Q: A lysine stands out among the mostly hydrophobic side chains of this site. What protein is it part of, and what is the binder?

A: The target is a SAM-dependent methyltransferase RsmB/NOP-type domain-containing protein from a marine sediment metagenome, possibly just one domain of it. The binder is a nanobody of 117 residues. All structures and binding effects here are predicted by computation, and none is measured.

Q: These are the sequences, each numbered sequentially rather than by an antibody scheme.

Target: MLKSGLLSLKSGGKLLYCTCSIAPEENELVVNEILKKMENYSIIEIFKDFGVPGLNNVFGIDLIEDLKLSQRLYPHIHDTIGFYFCLIKKLN

Starting nanobody: QVQLQESGGGLVQPGGSLRLSCAASGSDIKDHEMGWYRQAPGKQREPVAISPSEGRLFYAEPVKGRFTISRDNAQNKVYLQMNSLKPEDTAVYYCWLFDIDREENSWGQGTQVTVSS

Here is the predicted structure of the unmutated complex.
């Protein structure tokens, strides 16, 4: 589970949250619910030259701003298949 | 500067196997996110397998059960064992490293894998 994985990280530790889903309910919304209540973590952008920023507004609801540093990949012409990447670092 | 050098690509028949190797220099791989990506003609580069510095391995759905990513930290190499290859696996395969401290990506030059009878 994402929350328990984040809590068990050492200072400076990292956790990569990946899915093969385009659904925000499996992606940004999961990360948002956890990180909106926690201040000791940051999201690190992985891809510099490709990828699409993660959503920070879903269903008319504003999410934490850092979610735009998470990234989506759409390697197919039709957007029914995609990937979500969110690299989270524990600060201290 | 981290440099990555892939090897092991080639032509193989459907159902065959290949093992890709990526040698890293300039930094220890144990501290970095590592992975394999691929790019078929006319398509965007997509993730295939990712080995985080810590935590669970990630595999793209089309390759689960067929591909295995692994590391040799002592030799500073990462591998991709590809079994049960299919024509749709044809692509240039790239080794990837993300340096979390510098927030920088490093890519190899790519190695061609062609699955064809």
């Amino acid at each position: 589970m994402l929350k328990s994985g984040l809590l068990s990280l050492k200072s400076g530790g990292k956790l990569l949250y990946c899915t093969c889903s385009i659904a925000p309910e499996e992606n940004e919304l999961v990360v948002n619910e956890i990180l909106k209540k926690m201040e000791n973590y940051s999201i690190i952008e992985i891809f510099k030259d490709f990828g699409v920023p993660g959503l920070n507004n879903v269903f008319g609801i504003d999410l934490i701003e850092d979610l735009k540093l998470s990234q989506r990949l759409y390697p197919h012409i039709h957007d029914t298949i995609g990937f979500y990447f969110c690299l989270i670092k524990k600060l201290n | 500067q981290v440099q990555l050098q892939e090897s092991g690509g080639g032509l193989v028949q459907p159902g065959g196997s290949l093992r890709l190797s990526c040698a890293a220099s300039g930094s220890d791989i144990k501290d970095h996110e590592m992975g394999w990506y691929r790019q078929a003609p006319g398509k965007q580069r997509e993730p295939v397998a990712i080995s985080p510095s810590e935590g669970r391995l990630f595999y793209a759905e089309p390759v689960k059960g067929r591909f295995t990513i692994s590391r040799d930290n002592a030799q500073n190499k990462v591998y991709l064992q590809m079994n049960s290859l299919k024509p749709e696996d044809t692509a240039v395969y790239y080794c990837w490293l993300f340096d979390i401290d510098r927030e920088e990506n490093s890519w190899g030059q790519g190695t061609q894998v062609t699955v064809s009878s």

Each step alters the running best, initially this nanobody. What does isoleucine 100 to tyrosine do, in its CDR3 loop?

A: It is expected to hurt. Ile100 rests against the target's Lys14 and Ile44, whereas the tyrosine variant has no reliable pose. The larger ring may be hard to accommodate in this design, but no contacts are available to confirm that. The starting design stays.

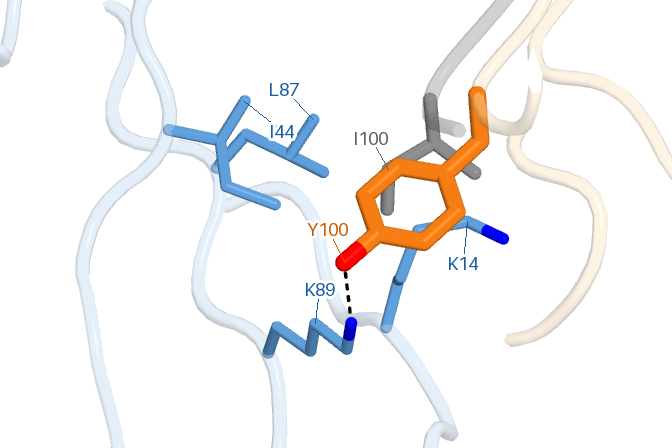
Isoleucine 100 to tyrosine near target Lys14, Ile44 and Leu87, with the old side chain gray, the new one orange and target residues blue. The close-ups each come from a single predicted structure, whose polar contacts are dashed; the text counts only contacts that most of the models share.

Q: What about phenylalanine 58 to valine with tyrosine 59 to asparagine, both in CDR2?

A: Predicted affinity rises, making this the running best. Phe58 lies against the target's Cys18 and Cys20, while Val58 only grazes Leu16 and Cys18. Tyr59 skims target Cys20, and Asn59 settles against Thr19. The nanobody shifts, and its framework Glu46 gains a hydrogen bond to the backbone of target His76. Removing bulk may allow a better seating, though neither change can be credited alone.

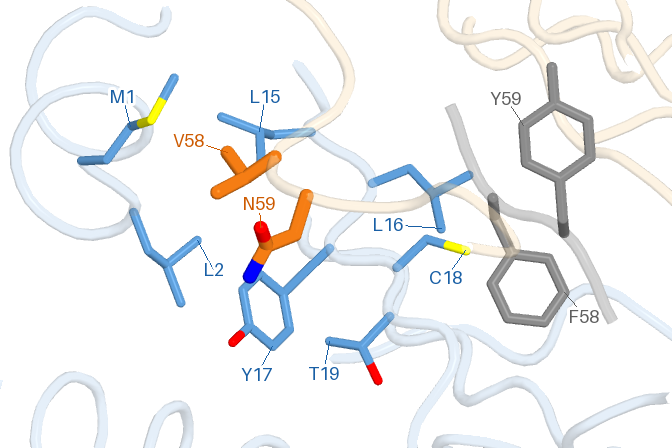
Phenylalanine 58 to valine and tyrosine 59 to asparagine near target Leu16, Cys18 and Thr19, with the old binder laid onto the new pose.

Q: And phenylalanine 98 to tyrosine, in CDR3?

A: This is expected to help, and it is carried forward. Both rings lie against the target's Ile46 and Leu87, so local contacts do not explain the gain. The pose adjusts, however: binder Pro47 meets target Phe85, Ile50 meets Cys18 and Val58 meets Thr19, while the bond to target His76 disappears. The added hydroxyl may act through that repositioning.

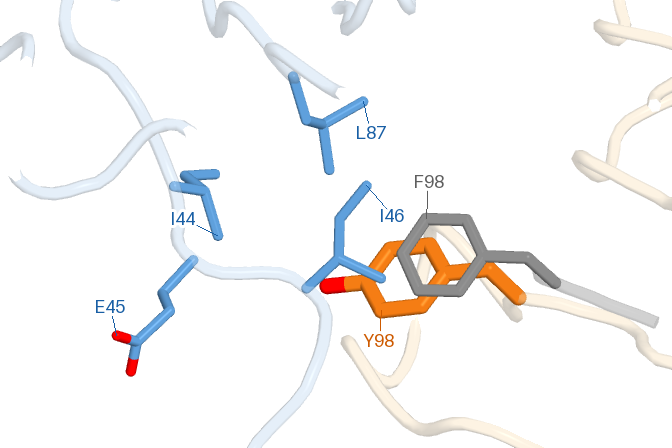
Phenylalanine 98 to tyrosine beside target Ile46 and Leu87.

Q: How does tyrosine 98 to arginine fare, together with asparagine 105 to glycine, also in CDR3?

A: Predicted affinity falls sharply, and the running best stands. No dependable pose emerges. Arginine would bring a charge to the target's nonpolar Ile46 and Leu87, and glycine lacks the amide of Asn105, which hydrogen-bonds to the backbone of target Ile46. Either could be responsible.

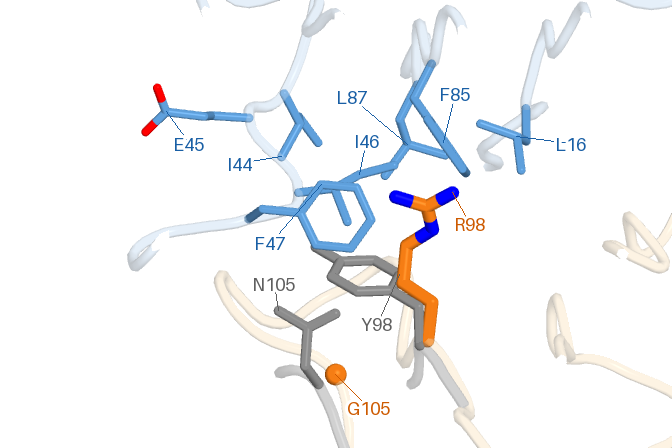
Tyrosine 98 to arginine and asparagine 105 to glycine near target Ile46, Phe47 and Leu87, laid onto the earlier design's pose.

Q: Suppose the changes are glutamate 33 to aspartate, in CDR1, and tyrosine 98 to leucine?

A: The pair is expected to hurt badly and is dropped. Glu33 leans on target Leu16, which the shorter aspartate hardly reaches. Leu98 keeps target Ile46 but loses Leu87, and the shifted nanobody gives up contacts with target Cys18, Thr19 and Phe85. Both replacements may simply be too short.

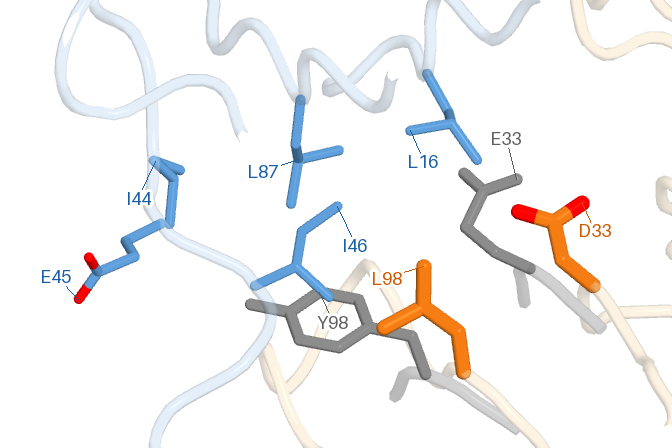
Tyrosine 98 to leucine and glutamate 33 to aspartate near target Leu16, Ile46 and Leu87.

Q: What comes of glutamate 33 to proline and methionine 34 to valine, in CDR1, plus isoleucine 100 to tyrosine?

A: Predicted affinity increases, and all three enter the running best. Pro33 keeps the contact with target Leu16 without carrying a charge, and neither residue at position 34 steadily touches the target. Tyr100 retains isoleucine's backbone hydrogen bond to target Lys14, adds packing against Lys14, Leu15 and Leu87, and hydrogen-bonds to the backbone of Leu16. Since tyrosine is unfavorable in the starting design, its value seems to depend on the surrounding changes.

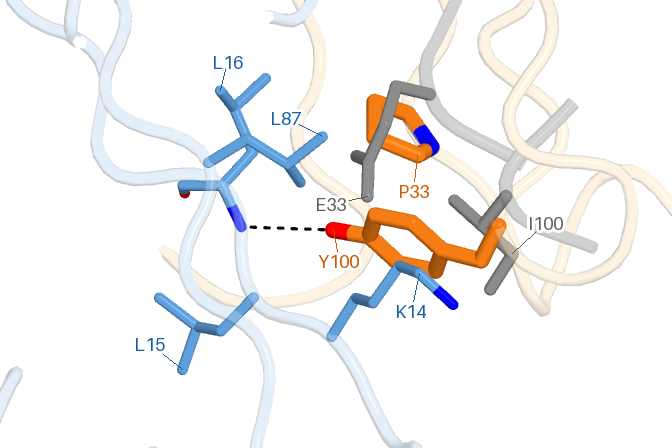
Isoleucine 100 to tyrosine and glutamate 33 to proline beside target Lys14, Leu15, Leu16 and Leu87.

Q: What if one of those is reversed, tyrosine 100 to isoleucine?

A: There is a large fall in predicted affinity, so tyrosine stays. Isoleucine still touches the target's Lys14 and Leu87, but Leu15 and the hydrogen bonds are lost as the pose moves. This step isolates Tyr100 as an important contributor in this setting.

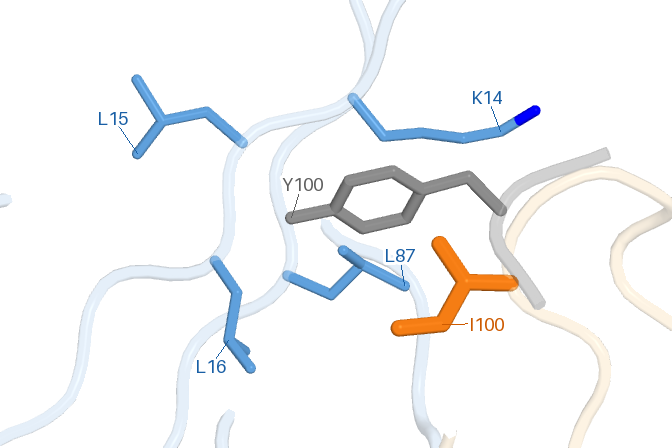
Tyrosine 100 to isoleucine beside target Lys14, Leu15, Leu16 and Leu87.

Q: How about proline 33 to valine, isoleucine 50 to proline in CDR2, and tyrosine 98 to phenylalanine?

A: Together they are expected to hurt greatly, and none is kept. The variant has no trustworthy pose. Ile50 sits against the target's Cys18, Phe83 and Phe85, and proline, lacking a backbone NH, could distort the strand holding it there. The changes facing target Leu16, Ile46 and Leu87 may share the blame.

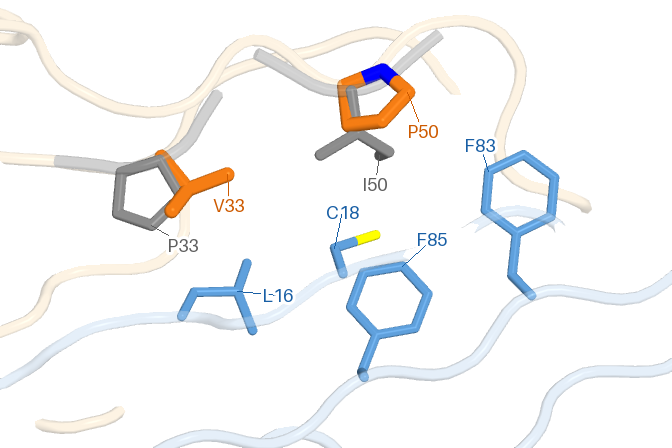
Isoleucine 50 to proline and proline 33 to valine near target Leu16, Cys18, Phe83 and Phe85, laid onto the earlier design's pose.

Q: And isoleucine 50 to leucine, tyrosine 98 to tryptophan and tyrosine 100 to aspartate?

A: Predicted affinity decreases steeply, leaving the running best in place. Again the nanobody cannot be placed with confidence. Leucine branches differently, tryptophan may crowd target Ile46 and Leu87, and aspartate has no ring to cover target Lys14 and Leu15. These effects cannot be separated.

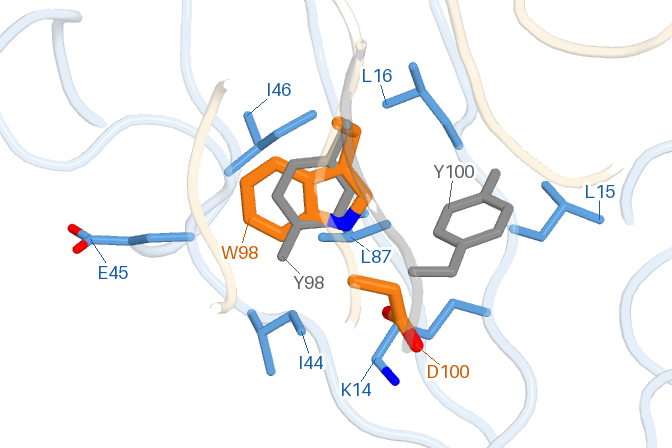
Tyrosine 98 to tryptophan and tyrosine 100 to aspartate near target Lys14, Leu15, Ile46 and Leu87, laid onto the earlier design's pose.

Q: What does proline 52 to valine do, in CDR2?

A: It is expected to help and joins the running best. Proline only brushes target Leu16, whereas valine packs against it. Covering that hydrophobic side chain more fully probably outweighs the lost contact between binder Ile50 and target Cys18.

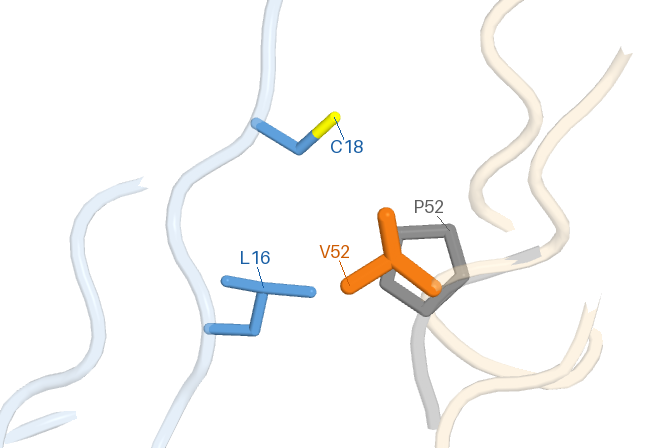
Proline 52 to valine beside target Leu16 and Cys18.

Q: What happens with tyrosine 100 to leucine?

A: Predicted affinity falls a long way, and the change is discarded. Leucine keeps the backbone hydrogen bond to target Lys14 but loses the ring's packing and the bond to target Leu16. Binder Pro47 and Trp96 also let go of target Phe85 and Ile46, respectively. Hydrophobicity alone seems insufficient here.

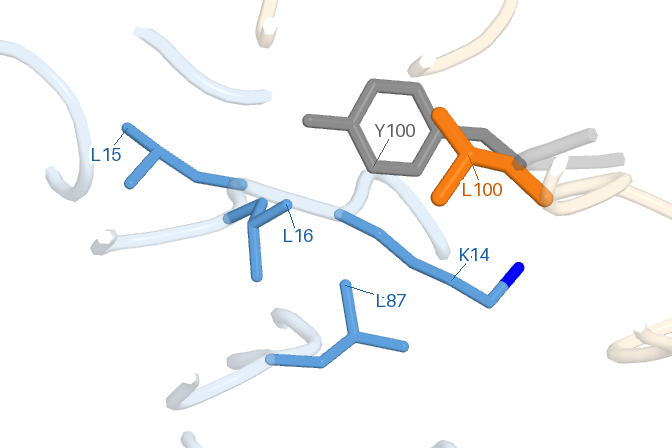
Tyrosine 100 to leucine beside target Lys14, Leu15, Leu16 and Leu87.

Q: And tyrosine 98 to phenylalanine with tyrosine 100 to isoleucine?

A: This is expected to hurt severely, so both tyrosines remain. Phe98 preserves the contacts with target Ile46 and Leu87, but Ile100 holds only target Lys14, losing Leu15, Leu16 and Leu87. The contacts point toward position 100, although earlier steps favor tyrosine at both places.

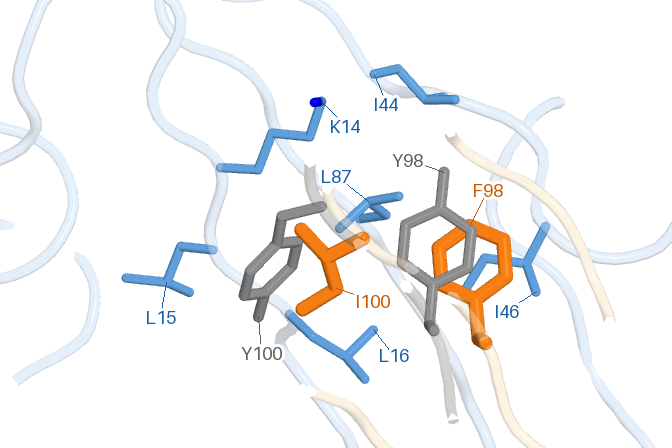
Tyrosine 100 to isoleucine and tyrosine 98 to phenylalanine near target Lys14, Leu16, Ile46 and Leu87.

Q: What about valine 58 to isoleucine?

A: Predicted affinity is essentially unchanged, and valine stays. Both side chains nestle against the target's Cys18, Thr19, Cys20 and Phe83. The extra carbon apparently fits without finding a new partner.

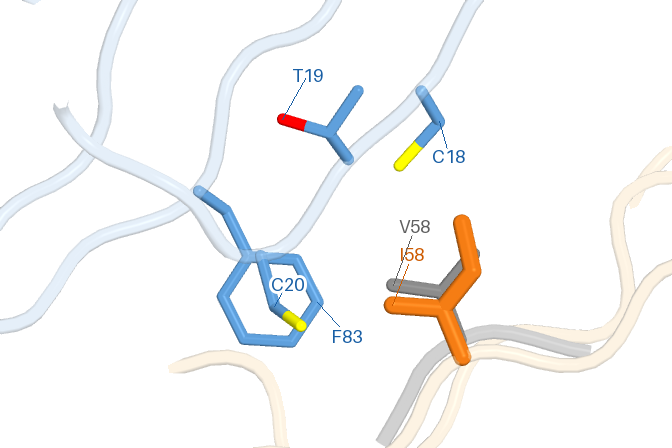
Valine 58 to isoleucine beside target Cys18, Thr19, Cys20 and Phe83.

Q: How does proline 33 to tyrosine turn out?

A: A large decrease in predicted affinity rules it out. Proline fits against target Leu16, while the tyrosine variant has no convincing pose. A bulky ring may crowd this spot, or the loop may miss proline's rigidity.

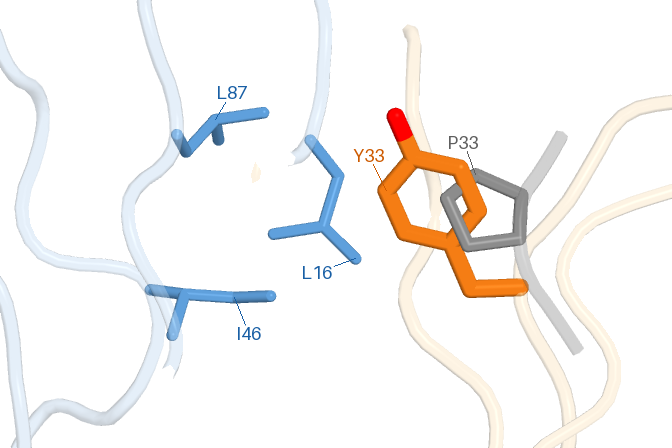
Proline 33 to tyrosine near target Leu16, Ile46 and Leu87.

Q: What follows from tyrosine 100 to glutamate with glutamate 103 to glutamine, both in CDR3?

A: They are expected to hurt considerably and are set aside. No reliable pose is found. Glu103 forms salt bridges with the target's Lys14 and Lys89, which neutral glutamine cannot do. Placing the charge at position 100 also sacrifices the ring, so the cost of either change alone is unclear.

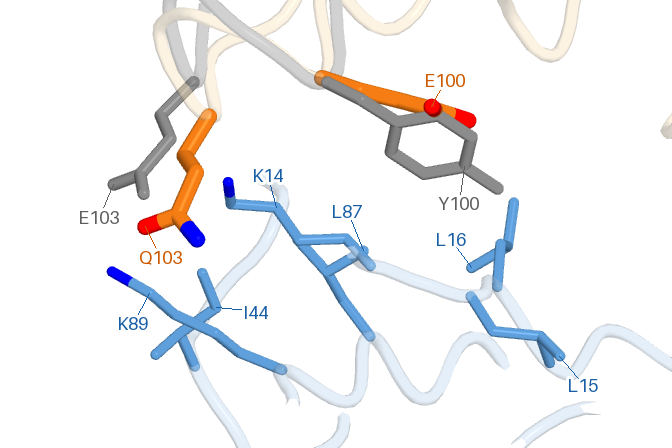
Tyrosine 100 to glutamate and glutamate 103 to glutamine near target Lys14, Leu87 and Lys89, laid onto the earlier design's pose.

Q: With Val52 now present, what does tyrosine 100 to isoleucine do alone?

A: Predicted affinity again falls sharply, and the running best holds. The pose shifts, and isoleucine keeps its contacts with target Lys14 and Leu87 but misses Leu15 and the Leu16 backbone. With no hydroxyl and a shorter reach, it seems unable to replace tyrosine here either.

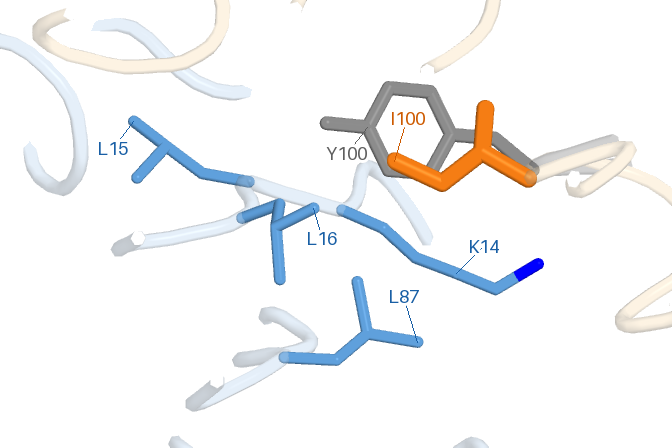
Tyrosine 100 to isoleucine next to target Lys14, Leu15, Leu16 and Leu87.

Q: And tyrosine 98 to methionine?

A: That is expected to hurt a great deal and is not kept. Like leucine, methionine touches target Ile46 but not Leu87. The nanobody moves, losing contact with target Phe85 and Thr19. A flexible chain probably spans this gap less well than tyrosine's flat ring.

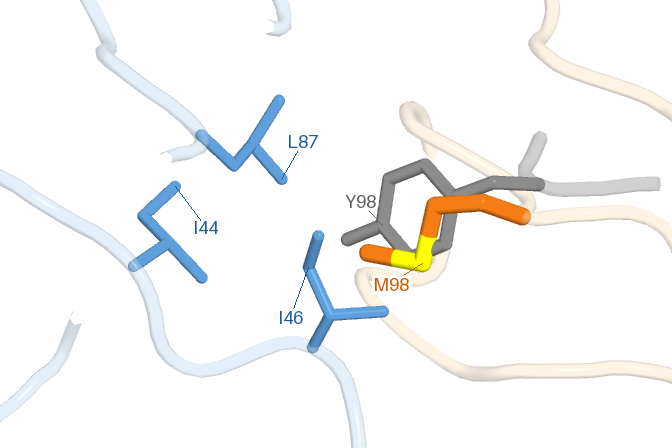
Tyrosine 98 to methionine near target Ile44, Ile46 and Leu87.

Q: What about tyrosine 100 to arginine?

A: Predicted affinity decreases greatly, so Tyr100 stays. This variant yields no dependable pose. Arginine gives up the ring that fits against target Leu15 and Leu87, and its positive charge may be repelled by target Lys14.

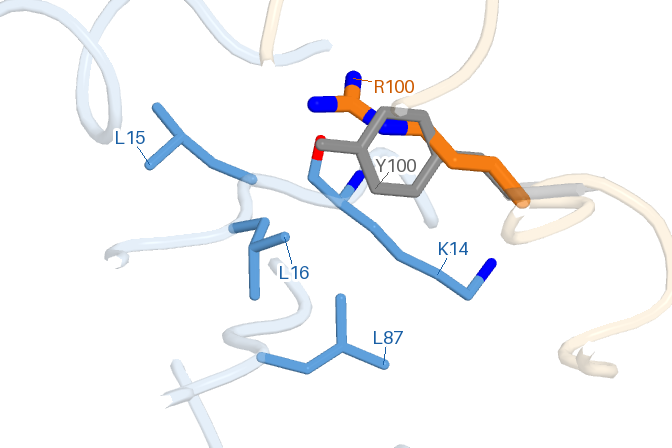
Tyrosine 100 to arginine near target Lys14, Leu15, Leu16 and Leu87, laid onto the earlier design's pose.

Q: And asparagine 105 to phenylalanine?

A: The change is expected to hurt badly and is rejected. Phenylalanine's side chain cannot reproduce the hydrogen bond from Asn105 to the backbone of target Ile46, and its bulk may also interfere. Without a credible pose, the cause remains uncertain.

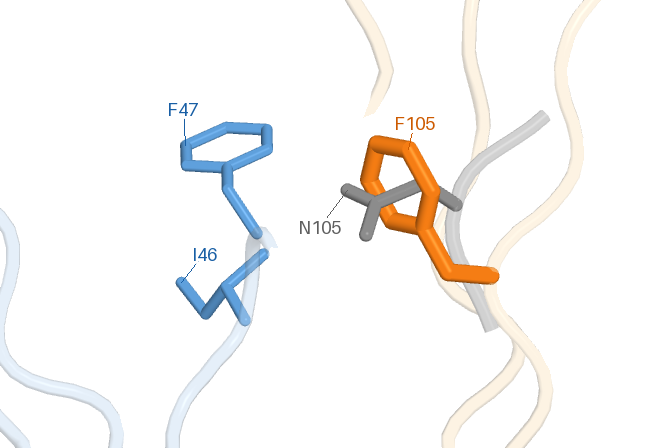
Asparagine 105 to phenylalanine near target Ile46 and Phe47.

Q: Which design is best overall?

A: It is the one reached with proline 52 to valine, carrying Pro33, Val34, Val52, Val58, Asn59, Tyr98 and Tyr100. Its predicted affinity is far higher than that of the start, and its interface is modelled with confidence.

Final nanobody: QVQLQESGGGLVQPGGSLRLSCAASGSDIKDHPVGWYRQAPGKQREPVAISVSEGRLVNAEPVKGRFTISRDNAQNKVYLQMNSLKPEDTAVYYCWLYDYDREENSWGQGTQVTVSS

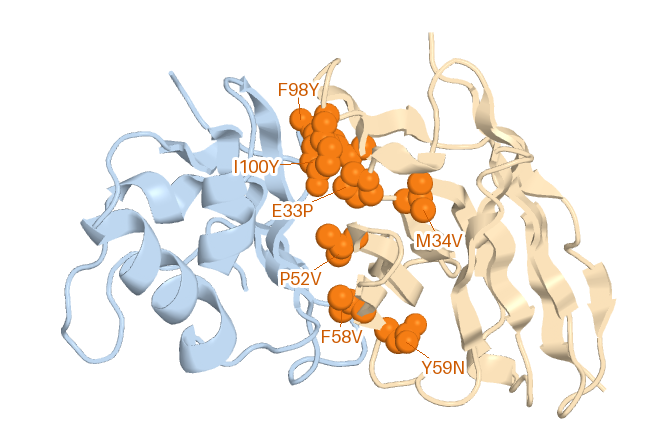
The whole final complex, with the target pale blue, the binder pale orange and side chains that differ from the start as orange spheres.

Q: What does this target want from a binder?

A: The predictions favor two CDR3 tyrosines. Tyr98 spans the target's Ile46 and Leu87. Tyr100, given suitable surroundings, covers target Lys14, Leu15 and Leu87 and hydrogen-bonds to the Leu16 backbone. Nearby, the modelled interface uses an acid at binder position 103 for target Lys14 and Lys89, and a small amide at 105 for the backbone of target Ile46.

Compact nonpolar side chains are favored elsewhere: Pro33 and Val52 against target Leu16, Ile50 against target Phe83 and Phe85, and valine or isoleucine at 58 against target Cys18 to Cys20. The framework contributes untested contacts, with Pro47 on target Leu73, Phe83 and Phe85, Tyr37 on Phe47, and Trp107 on Phe50.

The predictions argue against aliphatic or charged replacements for either tyrosine, against bulky rings at 33 or 105, and against assuming that a change behaves the same once its neighbors differ.